Designing a minibinder against an actinomycete anti-sigma factor, one step at a time

The target is an anti-sigma factor from Actinomycetes; the sequence shown may be a single domain of it.

Target sequence: MDCQQFVELVTDYLEDRLDGPTRASFEQHVQACPGCDTYLDQIRESRRALGRVVLDTISPDARGQLLAAFRTWRSERSGGSGSG

Starting minibinder, 75 residues: SPMARLFAVVKELLRKVQRTSPPEELERQAVAMFKLLEDRMPPEDKREARREMRKVQRDLGLDPRMARRVMARLQ

Computed backbone of the complex, before any changes:
């Protein structure tokens, strides 16, 4: 596996879509190539940062209203079985 | 339905965002709000929640393809 092939497989690796032999070849390349190891870490960190941005997108007021509505939905779901 | 009432709140919040923000921000807010709820939801309710979210997106005129692209990038 060369570095170009590695780069093309990073997304599939992180999404657990590689078969056993391909995954083993990918992981062997990571151990043998410091540049690709660094690249993989950068992609992982970028994906984590994007996830944090999504969670921080909602204003505190909107988040509070959503969670209050969710608690009401959950309560109605549970309370519907209480009379039987 | 209780699920429909929950997503009526989602729709009203997104309508406010729609009035004040560009389409890219509206998409980000829609994805974030759905993910907040879905991550807390029992698995058996997620299919109904997705159906209700599709209705919200249709009512607001959001492009479901655009919302799907953003979700794929946040794995």

The structures and binding effects described here are all computed rather than measured, and only experiments could confirm them.

The first step makes one change at the very end of the binder, Gln75Asn, in the loop that closes the chain. Predicted affinity stays about where it was, so the template is left as it is. Neither glutamine nor asparagine makes a steady contact with the target. The two side chains are both polar and uncharged and differ only in length, so a near-neutral result is unsurprising at a position that the target hardly notices. The binder's Lys35 does pick up a contact with the target's Leu55 in this model, but with no visible benefit.

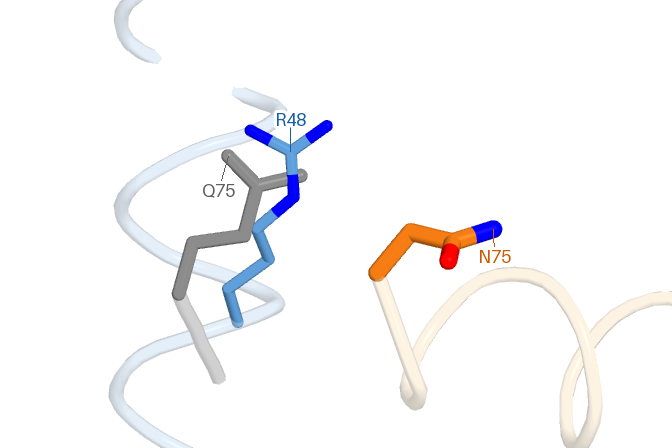
Close-up of Gln75Asn, with the old side chain in gray, the new one in orange and the target's Arg48 in blue, the old binder being laid onto the new pose. The close-ups each come from a single predicted structure, whose polar contacts are dashed; the discussion ignores those that don't recur across predictions.

The second step joins Leu13Gln, in the binder's first helix, with Arg40Leu, near the end of its second. The pair is predicted to strengthen binding, and both changes enter the template. Leu13 rests against the target's Ala62, Gln65 and Leu66, while Gln13 keeps only Ala62. Arg40 touches Leu67 and Phe70 but lies close to the target's Arg63, which has the same positive charge. Leu40 keeps the contact with Phe70 and carries no charge. Removing that repulsion probably helps, though the binder also shifts its pose and the two changes are never tested apart.

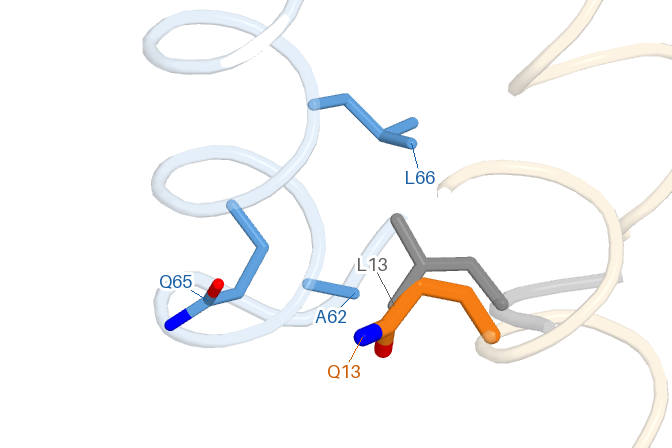
Close-up of Leu13Gln with the target's Ala62, Gln65 and Leu66.

Next comes Met3Gln, near the start of the first helix. The model sees it as tolerated, with no real gain or loss, and the template keeps methionine. Met3 lies against the target's Trp73, and so does Gln3. The binder's Met41 loses its contact with Phe70 along the way. Glutamine is more polar than methionine but similar in length, which may be why it can cover the same tryptophan about as well.

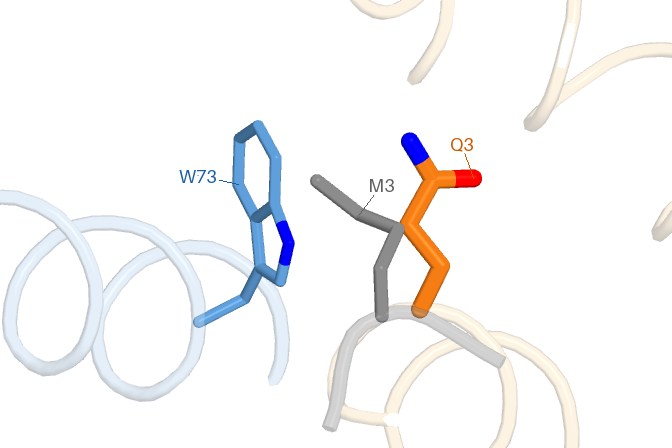
Close-up of Met3Gln with the target's Trp73.

The fourth step returns to that position with Met3Gly and adds Asp45Glu, in the third helix. Together they leave predicted affinity roughly level, and neither is carried forward. Glycine has no side chain, so only a marginal contact with the target's Trp73 remains. Glu45 does what Asp45 did, lying against Trp73 and Arg77 and forming a salt bridge with Arg77, as expected from two acids that differ only in length. Elsewhere, the binder's Leu37 loses Leu66 and its Glu44 loses a salt bridge with Arg77. Since the total hardly moves, none of these contacts looks decisive by itself in the model.

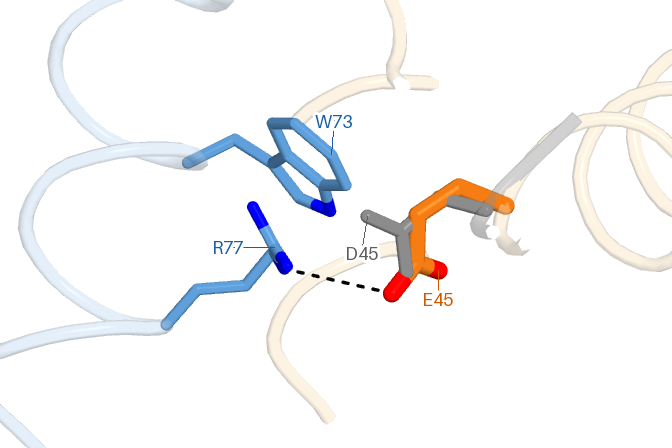
Close-up of Asp45Glu with the target's Trp73 and Arg77.

The fifth step changes two residues of the second helix, Met33Gln and Leu37Ala. This pair is predicted to weaken binding, and the template stays the same. In the template, Met33 covers the target's Ile58 and Leu66, and Leu37 covers Leu66 and Phe70. The model cannot place the altered binder reliably, so there are no new contacts to compare. Cutting leucine down to alanine removes oily surface that faced Leu66 and Phe70, a plausible part of the loss, but the share of each change is unknown.

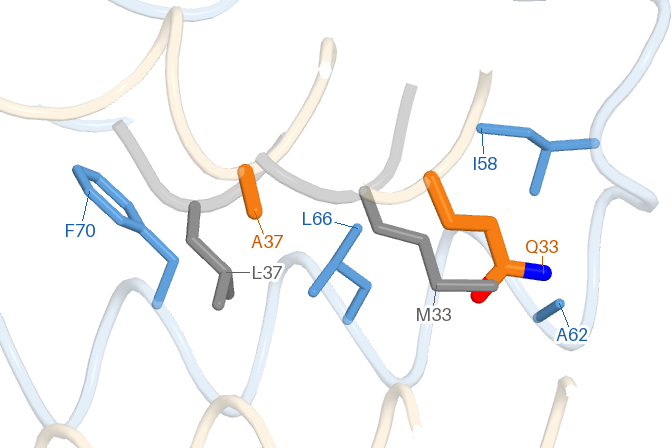
Close-up of Met33Gln and Leu37Ala with the target's Ile58, Ala62, Leu66 and Phe70.

Asp45Glu then appears alone. By the model, the complex is about as likely to form as before, and aspartate remains in the template. This time Glu45 keeps its contact with the target's Trp73 but loses both the contact and the salt bridge with Arg77, and the binder's Met41 again lets go of Phe70. The acid at 45 forms its salt bridge in one model and not in the other, with little effect on the prediction either way. That suggests the pairing with Arg77 adds only modestly here.

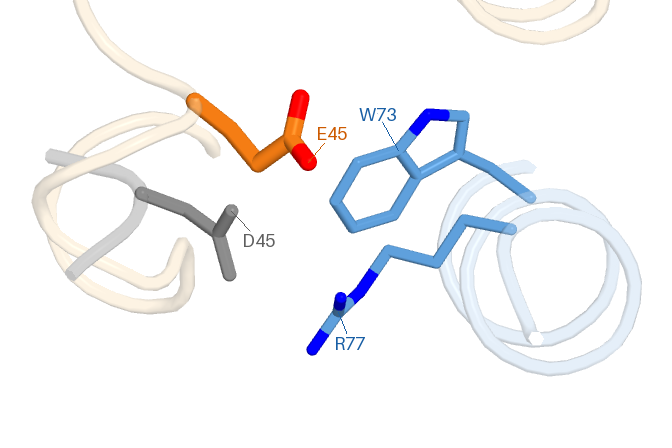
Close-up of Asp45Glu as a single change, with the target's Trp73 and Arg77.

The seventh step tries Leu40Tyr, at the second-helix position that held arginine in the starting design. Predicted affinity falls, and leucine stays. Both side chains touch the target's Phe70, so the listed contacts do not account for the drop. The whole binder does shift its pose, and tyrosine is larger than leucine and carries a polar hydroxyl, so it may simply suit this spot less well.

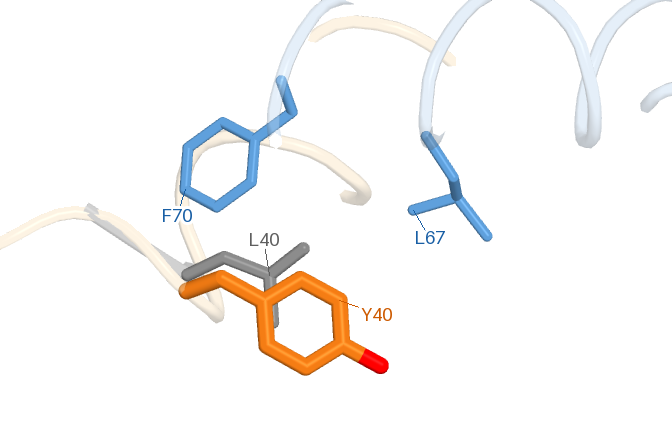
Close-up of Leu40Tyr with the target's Leu67 and Phe70, the old binder being laid onto the new pose.

Two changes come next around the turn into the third helix: Met41Arg, in the loop, and Glu44Gln, just inside the helix. They are predicted to destabilize the complex, and the template keeps its methionine and glutamate. Met41 rests on the target's Phe70 and Trp73, while Glu44 forms a salt bridge with Arg77. The altered binder has no dependable pose. One change adds a positive charge and the other removes a negative one, a poor trend near the positively charged Arg77, and this may explain the loss. Which change matters more cannot be told.

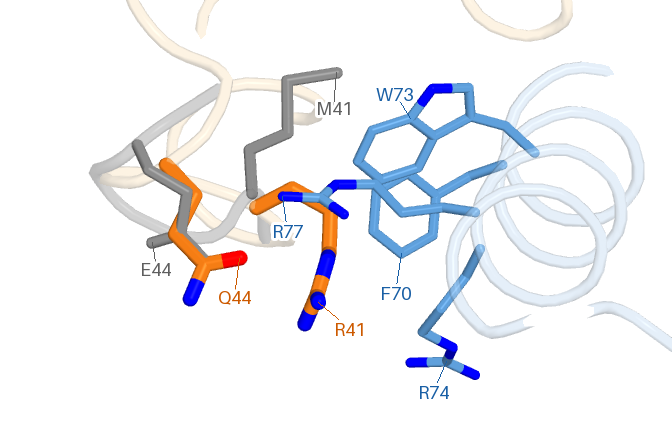
Close-up of Met41Arg and Glu44Gln with the target's Phe70, Trp73, Arg74 and Arg77, the variant being laid onto the earlier design's pose.

In the ninth step the single change is Asp39Tyr, in the second helix. It is predicted to be advantageous, and tyrosine joins the template. Asp39 has no steady contact with the target, whereas Tyr39 reaches Ser46, Ala49 and Leu50. The binder's Leu36 also gains Leu50, while Leu37 gives up Leu66. A small charged side chain has been exchanged for a large aromatic one that can cover the oily Ala49 and Leu50, which is the likely source of the gain.

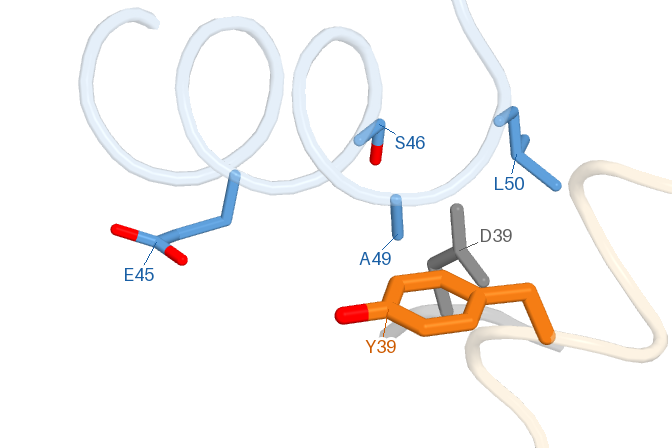
Close-up of Asp39Tyr with the target's Glu45, Ser46, Ala49 and Leu50.

Three changes arrive together in the tenth step: Val9Phe in the first helix, and Gln29Asn and Leu36Trp in the second. With them, the binder is more likely to bind, by the model, and all three are kept. Phe9 holds the same target residues as Val9, Gln65 and Ala69. Gln29 touches Thr57 and hydrogen-bonds to its backbone, while Asn29 has only slight contact with Thr57 and Ile58. The widest difference is at 36. Leu36 touches Leu50, Leu55, Ile58 and Leu67; Trp36 keeps these, adds Ile43, Ser46, Arg63 and Leu66, and hydrogen-bonds to Ser46. The binder's Leu37 also regains Leu66. The large tryptophan is a reasonable candidate for the gain, but no variant separates it from its two companions.

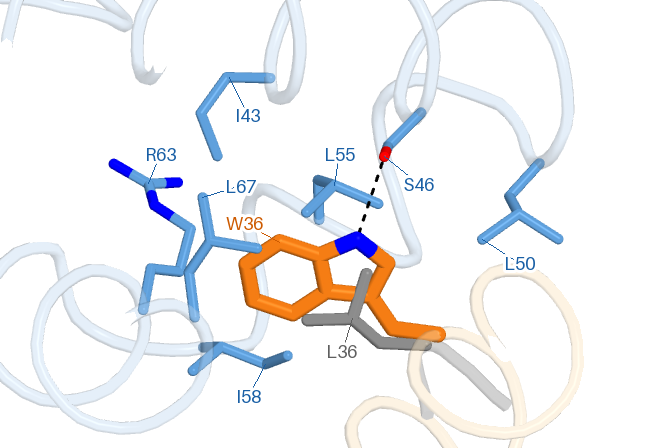
Close-up of Leu36Trp with the target's Ile43, Ser46, Leu50, Leu55, Ile58, Arg63 and Leu67.

Another trio follows: Ala32Val and Lys35Glu in the second helix, and Leu74Val in the fourth. The prediction is a large loss of affinity, and none of the three is adopted. Ala32 sits against the target's Val54, Thr57 and Ile58, Lys35 lies along Val54, and Leu74 has no steady contact in this template. The model finds no reliable placement for the new binder. Valine is bulkier than alanine, and glutamate reverses the charge of lysine; either could disturb this part of the interface, but the trio gives no way to divide the blame.

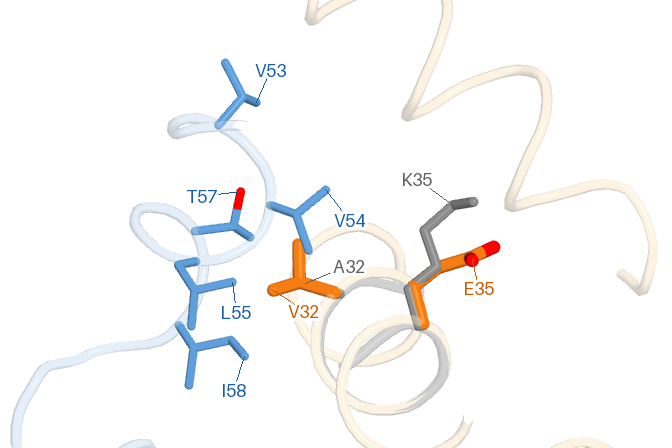
Close-up of Ala32Val and Lys35Glu with the target's Val53, Val54, Leu55, Thr57 and Ile58, the variant being laid onto the earlier design's pose.

Phe34Tyr, also in the second helix, is the twelfth step. The model rates it about equal to the template, which keeps phenylalanine. Neither side chain has a steady contact with the target, and the change adds just one hydroxyl, so a small effect makes sense. The binder's Trp36 loses Ile58 but has many other partners.

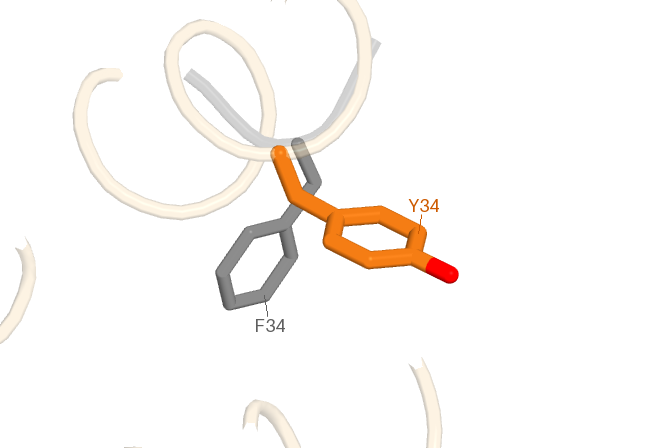
Close-up of Phe34Tyr, where no target residue is near enough to be drawn.

The thirteenth step combines Pro2Gly, at the start of the first helix, with Met33Lys, in the second. The pair is predicted to stabilize the complex, and both changes become part of the template. Pro2 only grazes the target's Trp73 and Glu76, and Gly2 only grazes Trp73. Lys33 keeps both of Met33's partners, Ile58 and Leu66, probably because lysine has a long carbon chain beneath its charge. The binder's Gln13 now hydrogen-bonds to the backbone of Ala62. The two changes are not tested separately, so the gain belongs to the pair.

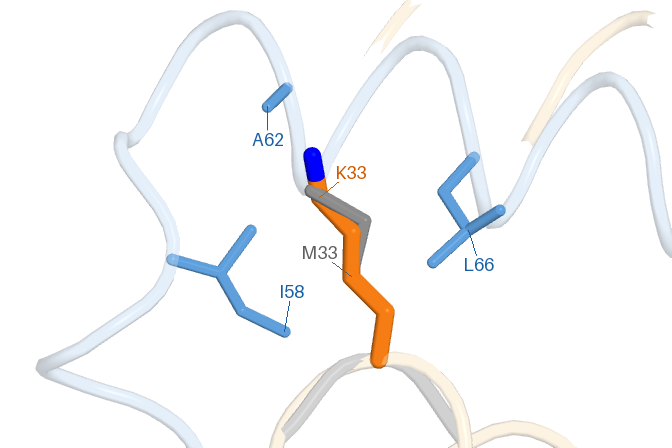
Close-up of Met33Lys with the target's Ile58, Ala62 and Leu66.

Then comes Glu44Asp, in the third helix, on its own. Predicted affinity rises, and aspartate is kept. The contacts do not explain why: Glu44 forms a salt bridge with the target's Arg77, while the shorter Asp44 has no steady contact at all. The negative charge is still there, and it may favor the positively charged Arg77 from a distance, but that would explain at most why little is lost, not why something is gained.

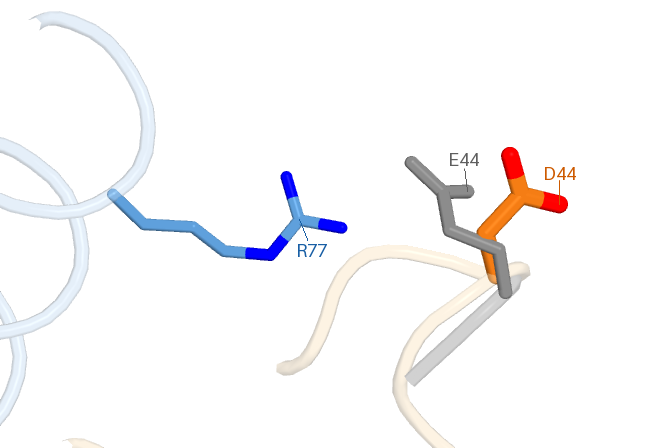
Close-up of Glu44Asp with the target's Arg77.

The fifteenth step is Met41Phe, in the loop after the second helix. It is predicted to be severely damaging, and methionine stays. Phe41 touches the target's Phe70 and Trp73 just as Met41 does. The difference appears among its neighbors in the binder: Leu6 loses Trp73, Lys33 loses Leu66 and Leu37 loses Phe70. The stiffer, bulkier ring probably keeps its own contacts at the expense of those around it.

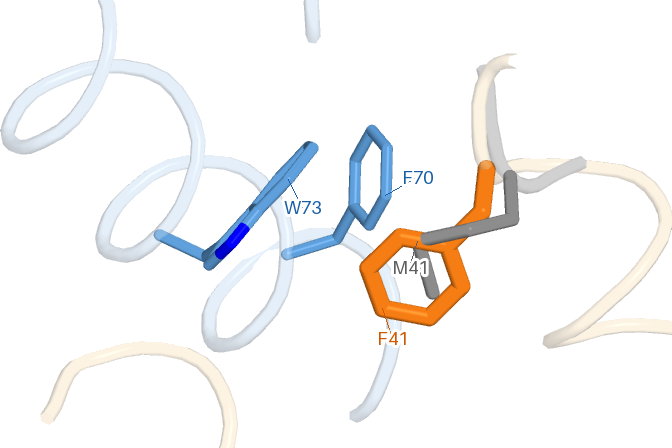
Close-up of Met41Phe with the target's Phe70 and Trp73, the old binder being laid onto the new pose.

The sixteenth step pairs Leu6Phe, in the first helix, with Arg28Asn, at the start of the second. The model expects much weaker binding, and neither change is taken up. Leu6 touches the target's Ala69, Phe70 and Trp73, while Arg28 has only a slight contact with Thr57. No trustworthy pose emerges for the altered binder. Leu6 has far more contact to lose, so the larger phenylalanine is the likelier culprit, though the pair leaves this open.

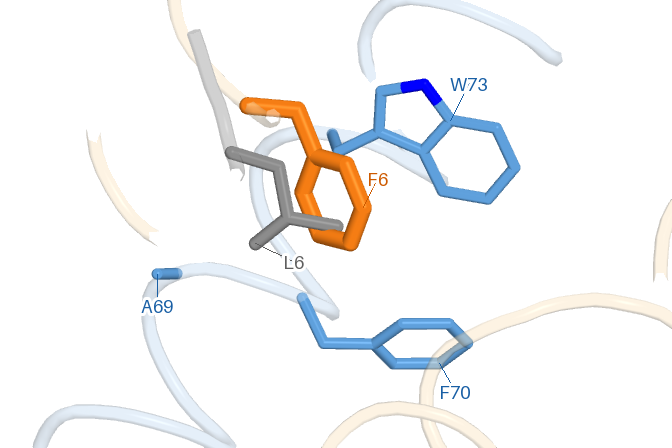
Close-up of Leu6Phe with the target's Ala69, Phe70 and Trp73, the variant being laid onto the earlier design's pose.

The best design overall is therefore the template that gained Glu44Asp. It carries Pro2Gly, Val9Phe, Leu13Gln, Gln29Asn, Met33Lys, Leu36Trp, Asp39Tyr, Arg40Leu and Glu44Asp, and its predicted affinity is far above that of the starting design.

Final design: SGMARLFAFVKEQLRKVQRTSPPEELERNAVAKFKWLEYLMPPDDKREARREMRKVQRDLGLDPRMARRVMARLQ

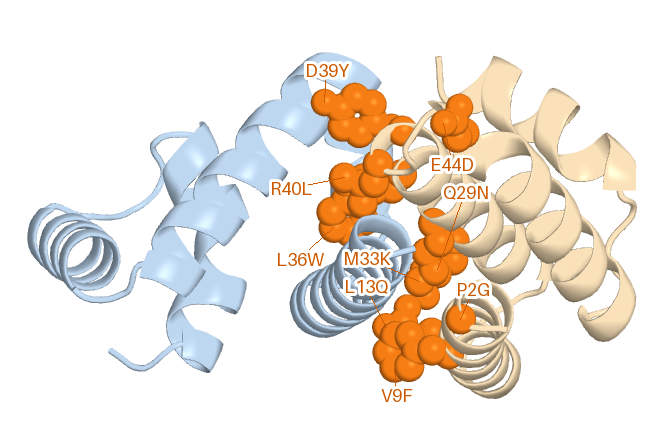
The whole final complex, with the target in pale blue, the binder in pale orange and the side chains that differ from the start as orange spheres.

What does this target want from a binder? The predictions favor a broad, mostly oily surface along the second helix. Position 39 gives the clearest lesson, since tyrosine improved on aspartate by itself, reaching Ser46, Ala49 and Leu50. Tryptophan at 36 has the widest set of contacts, including Ile43, Leu50, Ile58 and Leu67, though it was only tested in company. Leucine suits 40, beside Phe70: it came in with a winning pair, and tyrosine did worse. At 33, lysine works within its pair and still covers Ile58 and Leu66.

Around Phe70 and Trp73, the predictions favor keeping Leu6, Leu37 and Met41. Phenylalanine at 41 was clearly harmful alone, so more aromatic surface is not always better. Changes at 6 and 37 appeared only in losing pairs, which makes them suspects rather than proven faults. The same caution covers Ala32, Lys35 and Leu74. Position 3 is forgiving, even though it faces Trp73.

Near Arg77, an acid is the sensible choice. Aspartate and glutamate perform alike at 45, and aspartate is preferred at 44, even without a visible salt bridge. It seems wise to avoid adding positive charge near Arg63 and Arg77, although the evidence comes from paired changes. Finally, a count of contacts is not a verdict: some changes kept theirs and lost predicted affinity, and one lost its salt bridge and gained.